# Binding an acidic, partly hydrophobic site on an acyl carrier protein

How can a small protein cover a nonpolar patch that lies among negative charges? Burying hydrocarbon is generally favorable, but stripping water from a carboxylate is costly unless a partner compensates. Our target, an actinomycete acyl carrier protein, poses this problem to a 92-residue helical minibinder.

Target sequence: MNQAVNQVVISDKVVAVIAGMFETSPDLLEWDMRLVDDLGLDSTSALELLMRIEDETGIEFDDDTLEQRHFETVGSLVGYTLDQLKG

Starting binder: SVERVRRVMRRLLERAGARGDDKVMLRKLRIFRRLLRMFLERLRRRGEDSEEKREELREIKEALKEIGERYEDEEVQEEIEEIIEEIDEFLQ

In silico complex, binder last:
């Protein structure tokens, strides 16, 4: 229960950060939406995105674990964020 | 955009704090270096190299030089130099 609820809270926070950065509604973000091709993510917006997620969640991302696949879709980034919570 | 680059780099400086926490700054720079490398490689593979992207990269370099002026730690300086070198290689 607490772990499942925490995952929903974290997922919602990541989606909200993405929506805010790209000036859209969380309701319009689909799990399979592509961060680069659909939303226009680049290196600086990716840094901003991770920093804002850290602010909202308390997670600290590590450069060792960053891979290109983590930035393919909204769902990929949510999954990566949840994996960092376990570490 | 250039404006987004300025905002992100200002936030990076703020998070390191007025007291210059070198470890925090170094961690953020290492994350950024990894992100930059990934996105530069993507630009090359997809042929999406544009003047707008080049202008943003030049602004990133200027912001990194400003960060370097505020930090004397050797590891921070070395990381900044590496990032600037990677940008210069892309721009040449």
């Amino acid at each position: 229960m607490n772990q499942a609820v925490n995952q929903v809270v974290i997922s919602d926070k990541v989606v909200a950060v993405i929506a805010g950065m790209f000036e859209t509604s969380p309701d319009l973000l689909e799990w399979d939406m592509r961060l680069v091709d659909d939303l226009g993510l680049d290196s600086t917006s990716a840094l901003e995105l991770l920093m804002r997620i850290e602010d909202e969640t308390g997670i600290e991302f590590d450069d060792d674990t960053l891979e290109q696949r983590h930035f393919e879709t909204v769902g990929s980034l949510v999954g990566y964020t949840l994996d960092q919570l376990k570490g | 955009s250039v404006e987004r680059v300025r905002r992100v780099m200002r936030r990076l400086l703020e998070r390191a704090g007025a007291r210059g926490d070198d470890k925090v700054m170094l961690r953020k720079l290492r994350i950024f270096r990894r992100l930059l490398r990934m996105f530069l490689e993507r630009l090359r593979r997809r042929g999406e190299d544009s003047e707008e992207k080049r202008e943003e990269l030049r602004e990133i370099k200027e912001a990194l030089k400003e960060i370097g002026e505020r930090y004397e730690d050797e590891e921070v300086q070395e990381e900044i130099e590496e990032i600037i070198e990677e940008i210069d290689e892309f721009l040449q």

All structures and binding effects here are computational estimates, still awaiting experimental tests. Each trial makes replacements in the template, the best binder so far, and is compared with it.

## Trial 1: L12F/R27A

L12F/R27A is predicted to destabilize the complex greatly. Binder Phe12 gains contact with target Leu47 and Met51. However, Ala27 gives up the arginine's salt bridge to target Glu54 and its hydrogen bond to the Phe61 backbone, a plausible source of the loss.

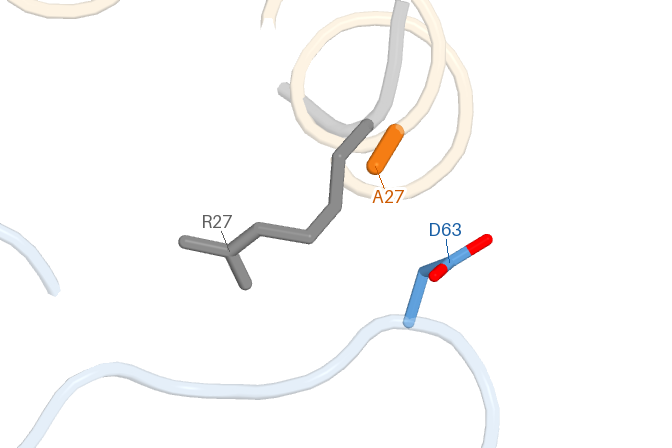
R27A near target Asp63, with the old binder overlaid on the new pose (old side chain gray, new orange, target residues blue). Throughout, dashed lines are the polar contacts of just the one model drawn; a bond that most other predictions lack is treated as absent in the text.

## Trial 2: R27H/R42H

With R27H/R42H, the binder is predicted to bind more weakly. On its second helix, His27 keeps the hydrogen bond to target Phe61, and His42 stays against target Val36. Histidine is shorter than arginine and mostly neutral, and the salt bridges to target Glu54 and Asp37 both disappear.

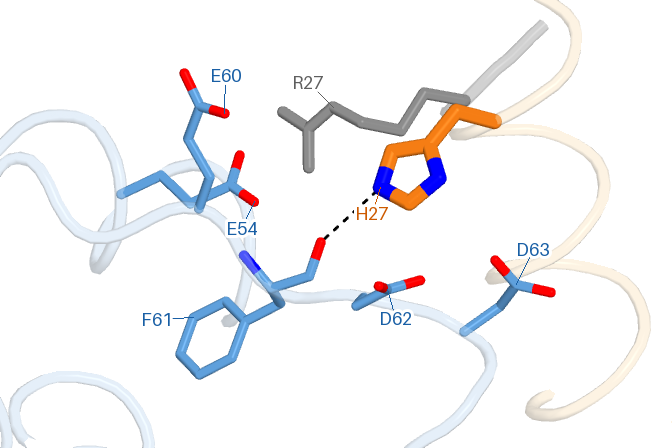
R27H with target Glu54, Phe61 and Asp62.

## Trial 3: F39L/I60G

F39L/I60G is predicted to destabilize the complex severely, and no reliable binding arrangement emerges. In the template, Phe39 lies against target Val36, Leu41, Asp42, Ser43 and Ala46, while Ile60 meets target Thr44. Leucine may fill less space, and glycine may loosen the binder's third helix.

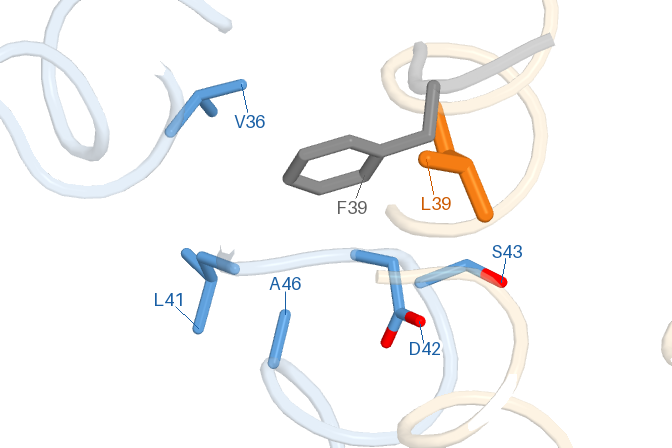
F39L, overlaid on the earlier pose, near target Val36, Leu41 and Ala46.

## Trial 4: R34K/M38I

R34K/M38I leaves predicted binding essentially unchanged. Binder Lys34 preserves the hydrogen bond to the target's Leu66 backbone and adds one to that of Asp63. Ile38, like methionine, contacts target Glu67, Gln68 and Phe71. Both replacements conserve the chemistry, and the template stays as it is.

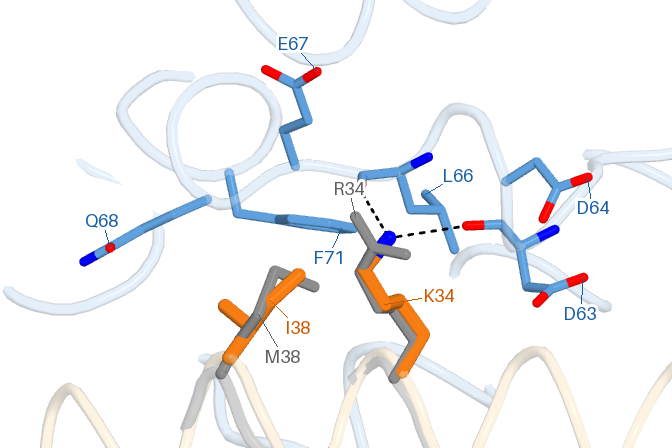
R34K/M38I with target Asp63, Leu66, Gln68 and Phe71.

## Trial 5: V2I/L35V

The V2I/L35V variant is predicted to bind more weakly. Binder position 2 has no lasting target contact with either residue. Leu35, by contrast, sits among target Ala46, Leu47, Leu50, Leu66 and Phe71, whereas Val35 reaches only Ser43 and Phe71. Valine seems too short for this hydrophobic patch.

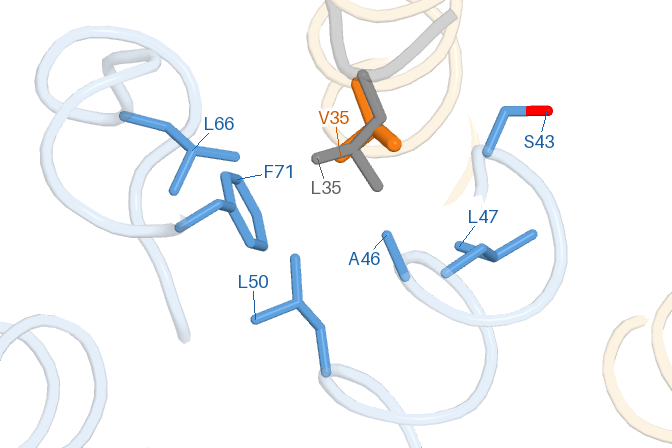
L35V with target Leu47, Leu50 and Phe71.

## Trial 6: L36F/I60M

L36F/I60M is predicted to destabilize the complex. Binder Phe36 only grazes target Ser43, as leucine does, while Met60 has less contact with target Thr44 than isoleucine. Binder Phe32 also loses Thr44, so the fit there may be poorer.

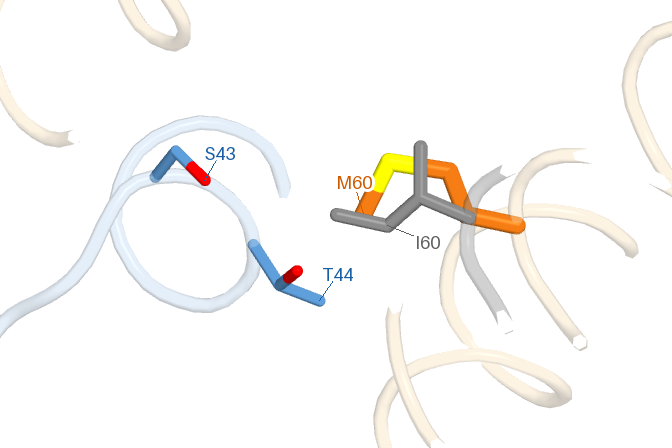
I60M beside target Ser43 and Thr44.

## Trial 7: R30K/F32R

After R30K/F32R, the binder is predicted to bind far more weakly. Lys30 retains the contact with target Asp63. Arg32 hydrogen-bonds to target Thr44 and still meets Leu47, but puts a charge where an aromatic ring covered that leucine. The cost of shielding this charge from water probably outweighs the new bond.

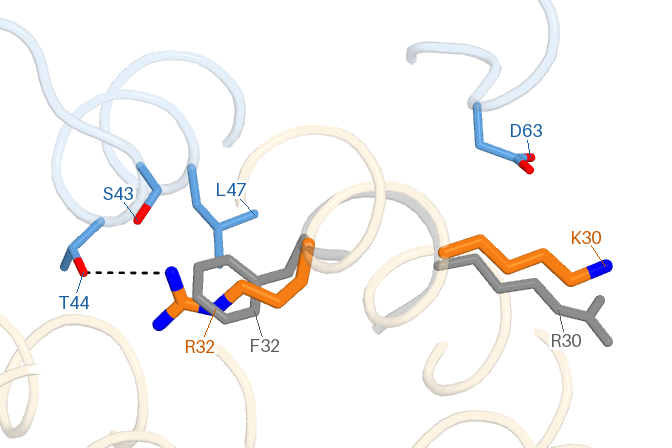
R30K/F32R with target Thr44, Leu47 and Asp63.

## Trial 8: R7M/F39Y

R7M/F39Y is predicted to destabilize the complex strongly. Binder Met7 loses the salt bridge to target Glu48. Tyr39 keeps target Asp42 and Ser43 but leaves Val36, Leu41 and Ala46, suggesting that its hydroxyl is poorly accommodated among nonpolar groups.

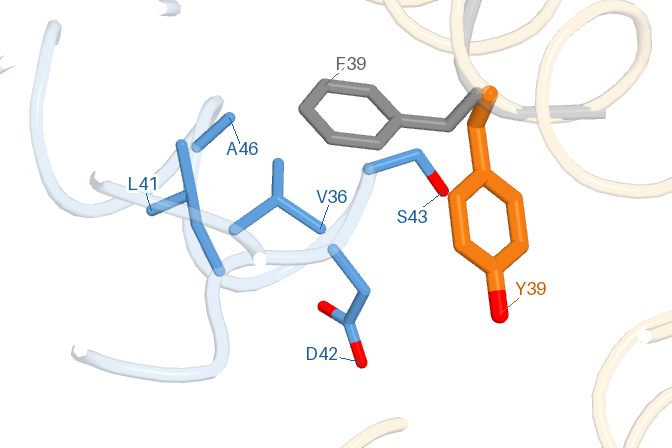
F39Y with target Val36, Leu41, Asp42 and Ser43.

## Trial 9: M38I/R42I

M38I/R42I is predicted to stabilize the complex, and it becomes the template. Binder Ile38 contacts target Leu66, Glu67 and Gln68. Ile42 trades contact with target Val36 and the Asp37 salt bridge for contact with Gln68, while binder Phe39 shifts from Val36 to Phe71. Closer nonpolar packing may repay the lost bridge. M38I brought no gain in trial 4, which points to R42I or to the combination.

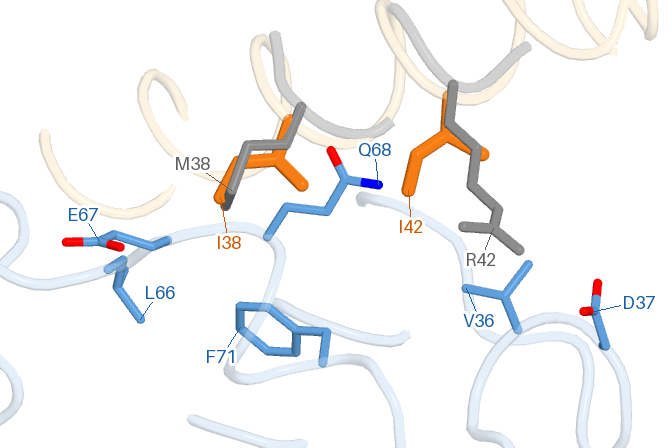
M38I/R42I with target Asp37, Leu66, Gln68 and Phe71.

## Trial 10: R4L/F39Y

The R4L/F39Y binder is predicted to bind much more weakly. Leu4 cannot keep the arginine's salt bridge to target Glu48. Tyr39 again withdraws from nonpolar partners, here target Leu41, Ala46 and Phe71.

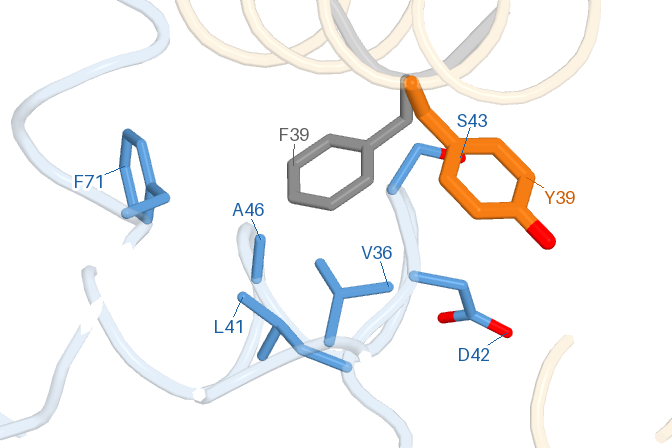
F39Y with target Leu41, Ala46 and Phe71.

## Trial 11: V5A/L35D

V5A/L35D is predicted to destabilize the complex drastically, leaving the binder's placement uncertain. Alanine shortens a side chain that meets target Thr44. The likelier problem is Asp35, which would bring a carboxylate into the hydrophobic patch of an already acidic target.

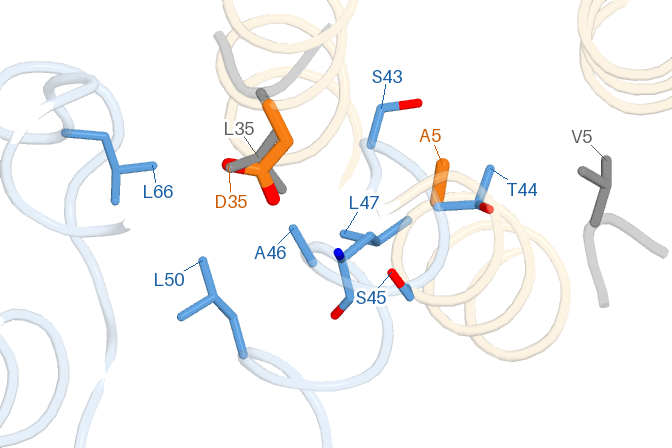
V5A/L35D, overlaid on the earlier pose, near target Thr44, Leu47 and Leu50.

## Trial 12: V5F/K53Y

Carrying V5F/K53Y, the binder is predicted to bind more weakly. Phe5 meets target Thr44, as valine does. On the third helix, Tyr53 exchanges the salt bridge to target Asp42 for a glancing contact with Ser43. Either the lost charge or the added bulk could be responsible.

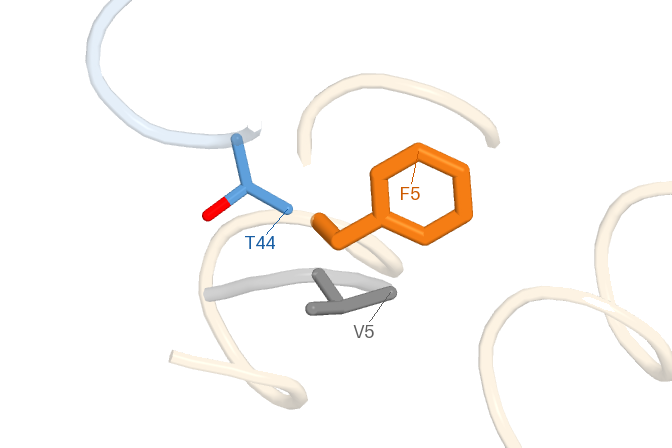
V5F beside target Thr44.

## Trial 13: R7V/R30K

R7V/R30K has little effect on predicted stability and is not retained. Binder Val7 drops both an attraction to target Glu48 and a repulsion from target Arg52, which may cancel. Lys30 stays against target Asp63. This tolerance strengthens the case against F32R in trial 7.

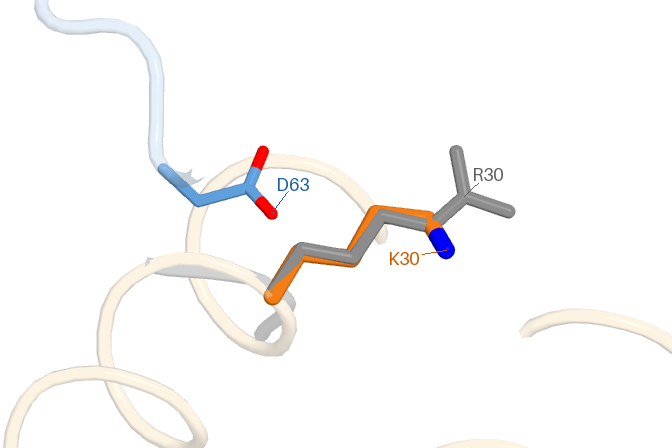
R30K beside target Asp63.

## Trial 14: R27T/L36F

R27T/L36F is predicted to destabilize the complex. Binder Phe36 now rests against target Ser43, but Thr27 merely brushes target Phe61 and loses Glu54 and Glu60. As with alanine and histidine, a shorter side chain at position 27 accompanies a loss, though always alongside another replacement.

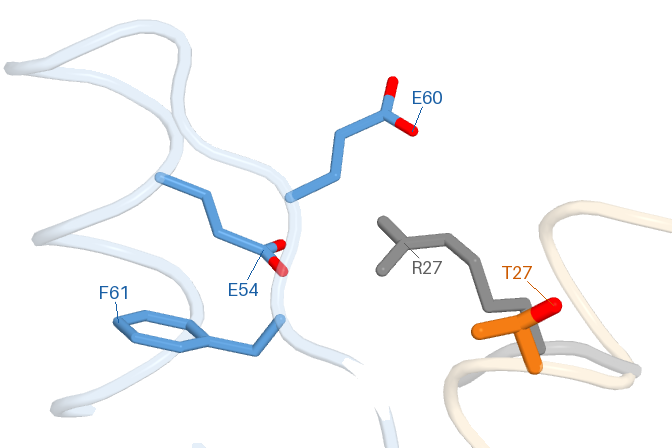
R27T with target Glu54, Glu60 and Phe61.

## Trial 15: R11H/L35I

Predicted binding holds roughly steady with R11H/L35I, so the template stands. Binder His11 sheds both the bridge to target Glu48 and the repulsion from Arg52. Unlike valine, Ile35 still reaches target Ala46, Leu47 and Leu50 as well as Phe71, suggesting that size matters more here than branching.

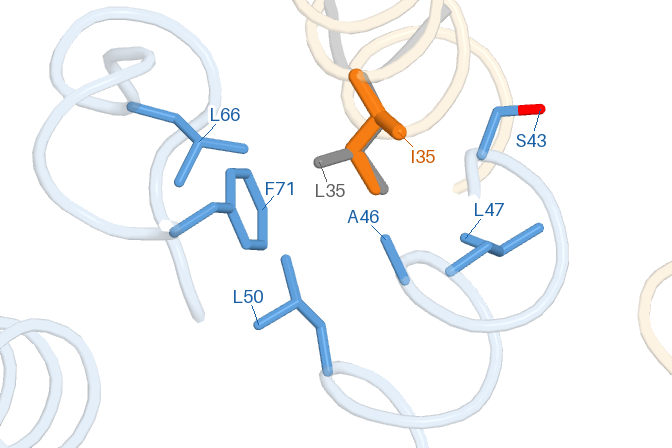
L35I with target Ala46, Leu47, Leu50 and Phe71.

## Trial 16: L12P/L35H

L12P/L35H is predicted to destabilize the complex sharply, and the modelled binder finds no dependable position. Leu12 has only slight contact with target Met51, but proline could disrupt the binder's first helix. His35 would bring a polar ring into the hydrophobic patch. Either could suffice.

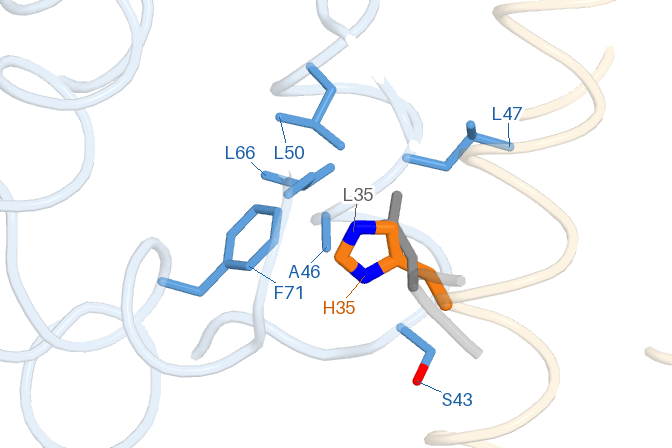
L35H with target Leu47, Leu50 and Phe71.

## Trial 17: F39Y/R46V

With F39Y/R46V, the binder is predicted to bind far more weakly. Val46 loses the salt bridge to target Asp37, and Tyr39 retains only target Asp42 and Ser43. The same retreat beside different accompanying replacements makes tyrosine the likely common cause.

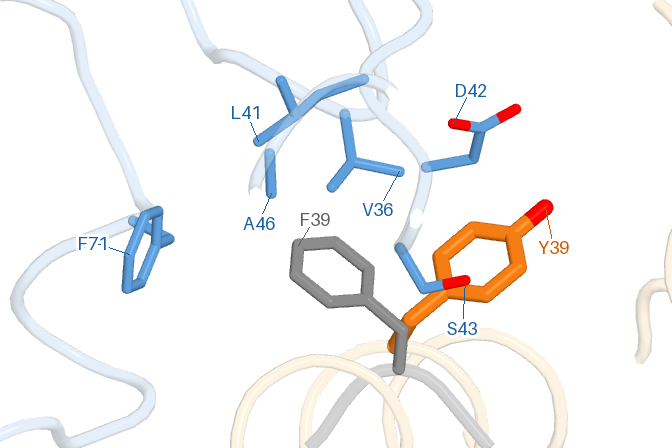
F39Y with target Leu41, Asp42, Ser43 and Phe71.

## Trial 18: L36A/F39H

L36A/F39H is predicted to destabilize the complex greatly. Binder Ala36 remains marginal to target Ser43. His39 hydrogen-bonds to that serine but abandons target Leu41, Ala46 and Phe71. A polar ring apparently cannot replace phenylalanine's packing.

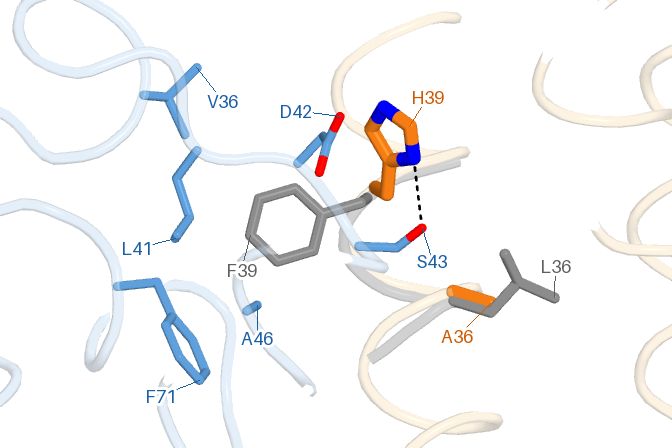
L36A/F39H with target Leu41, Ser43, Ala46 and Phe71.

## Trial 19: M9F/R45E

The M9F/R45E binder is predicted to bind more tightly and becomes the template. Phe9 reaches target Leu47, whereas methionine has no persistent contact. Glu45, like arginine, only skims target Gln68. Extra hydrophobic coverage is a plausible explanation, but the charge reversal is not tested separately.

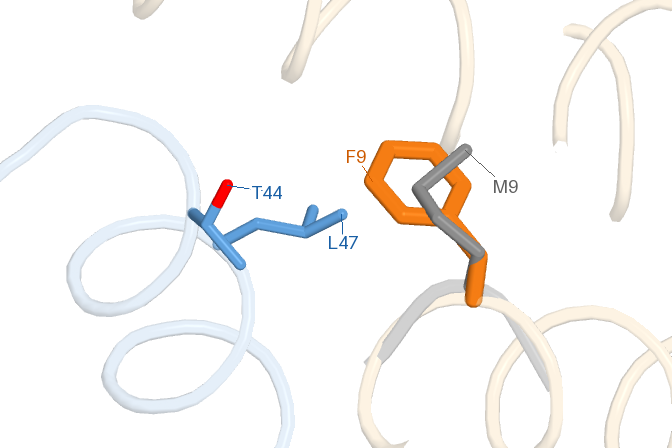
M9F near target Thr44 and Leu47.

## The resulting design

The best design carries M9F/M38I/R42I/R45E and is predicted to bind more tightly than the starting binder.

Final sequence: SVERVRRVFRRLLERAGARGDDKVMLRKLRIFRRLLRIFLEILRERGEDSEEKREELREIKEALKEIGERYEDEEVQEEIEEIIEEIDEFLQ

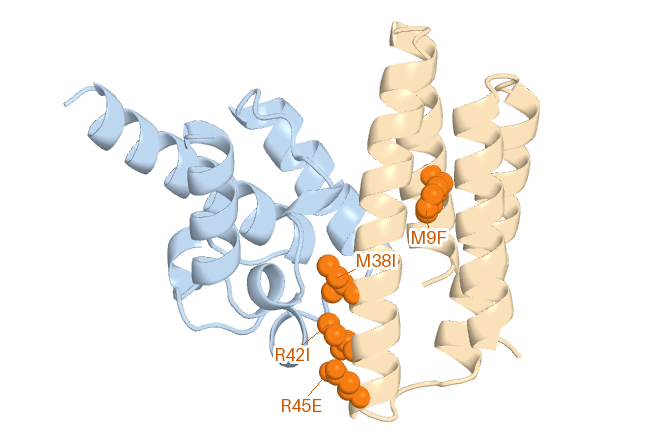
The final complex, with the target pale blue, the binder pale orange and replaced side chains as orange spheres.

## What the target wants

The predictions favor a nonpolar center supplied mainly by the binder's second helix. Position 35 suits leucine or isoleucine against target Ala46, Leu47, Leu50 and Phe71. Position 39 favors phenylalanine against target Leu41, Ala46 and Phe71. Binder Phe32 and Phe9 cover target Leu47, while Ile38 and Ile42 extend the packing around target Gln68.

At the rim, the predictions favor long, positive side chains, especially binder Arg27 at target Glu54 and the Phe61 backbone. Binder Arg46 and Lys53 may help through target Asp37 and Asp42. Arg7 and Arg11, which also face the target's positive Arg52, appear replaceable.

The predictions argue against polar or charged groups at binder positions 32, 35 and 39, shorter side chains at 27, 35 and 39, and glycine or proline within the helices. Because every trial pairs replacements, these individual preferences remain inferences.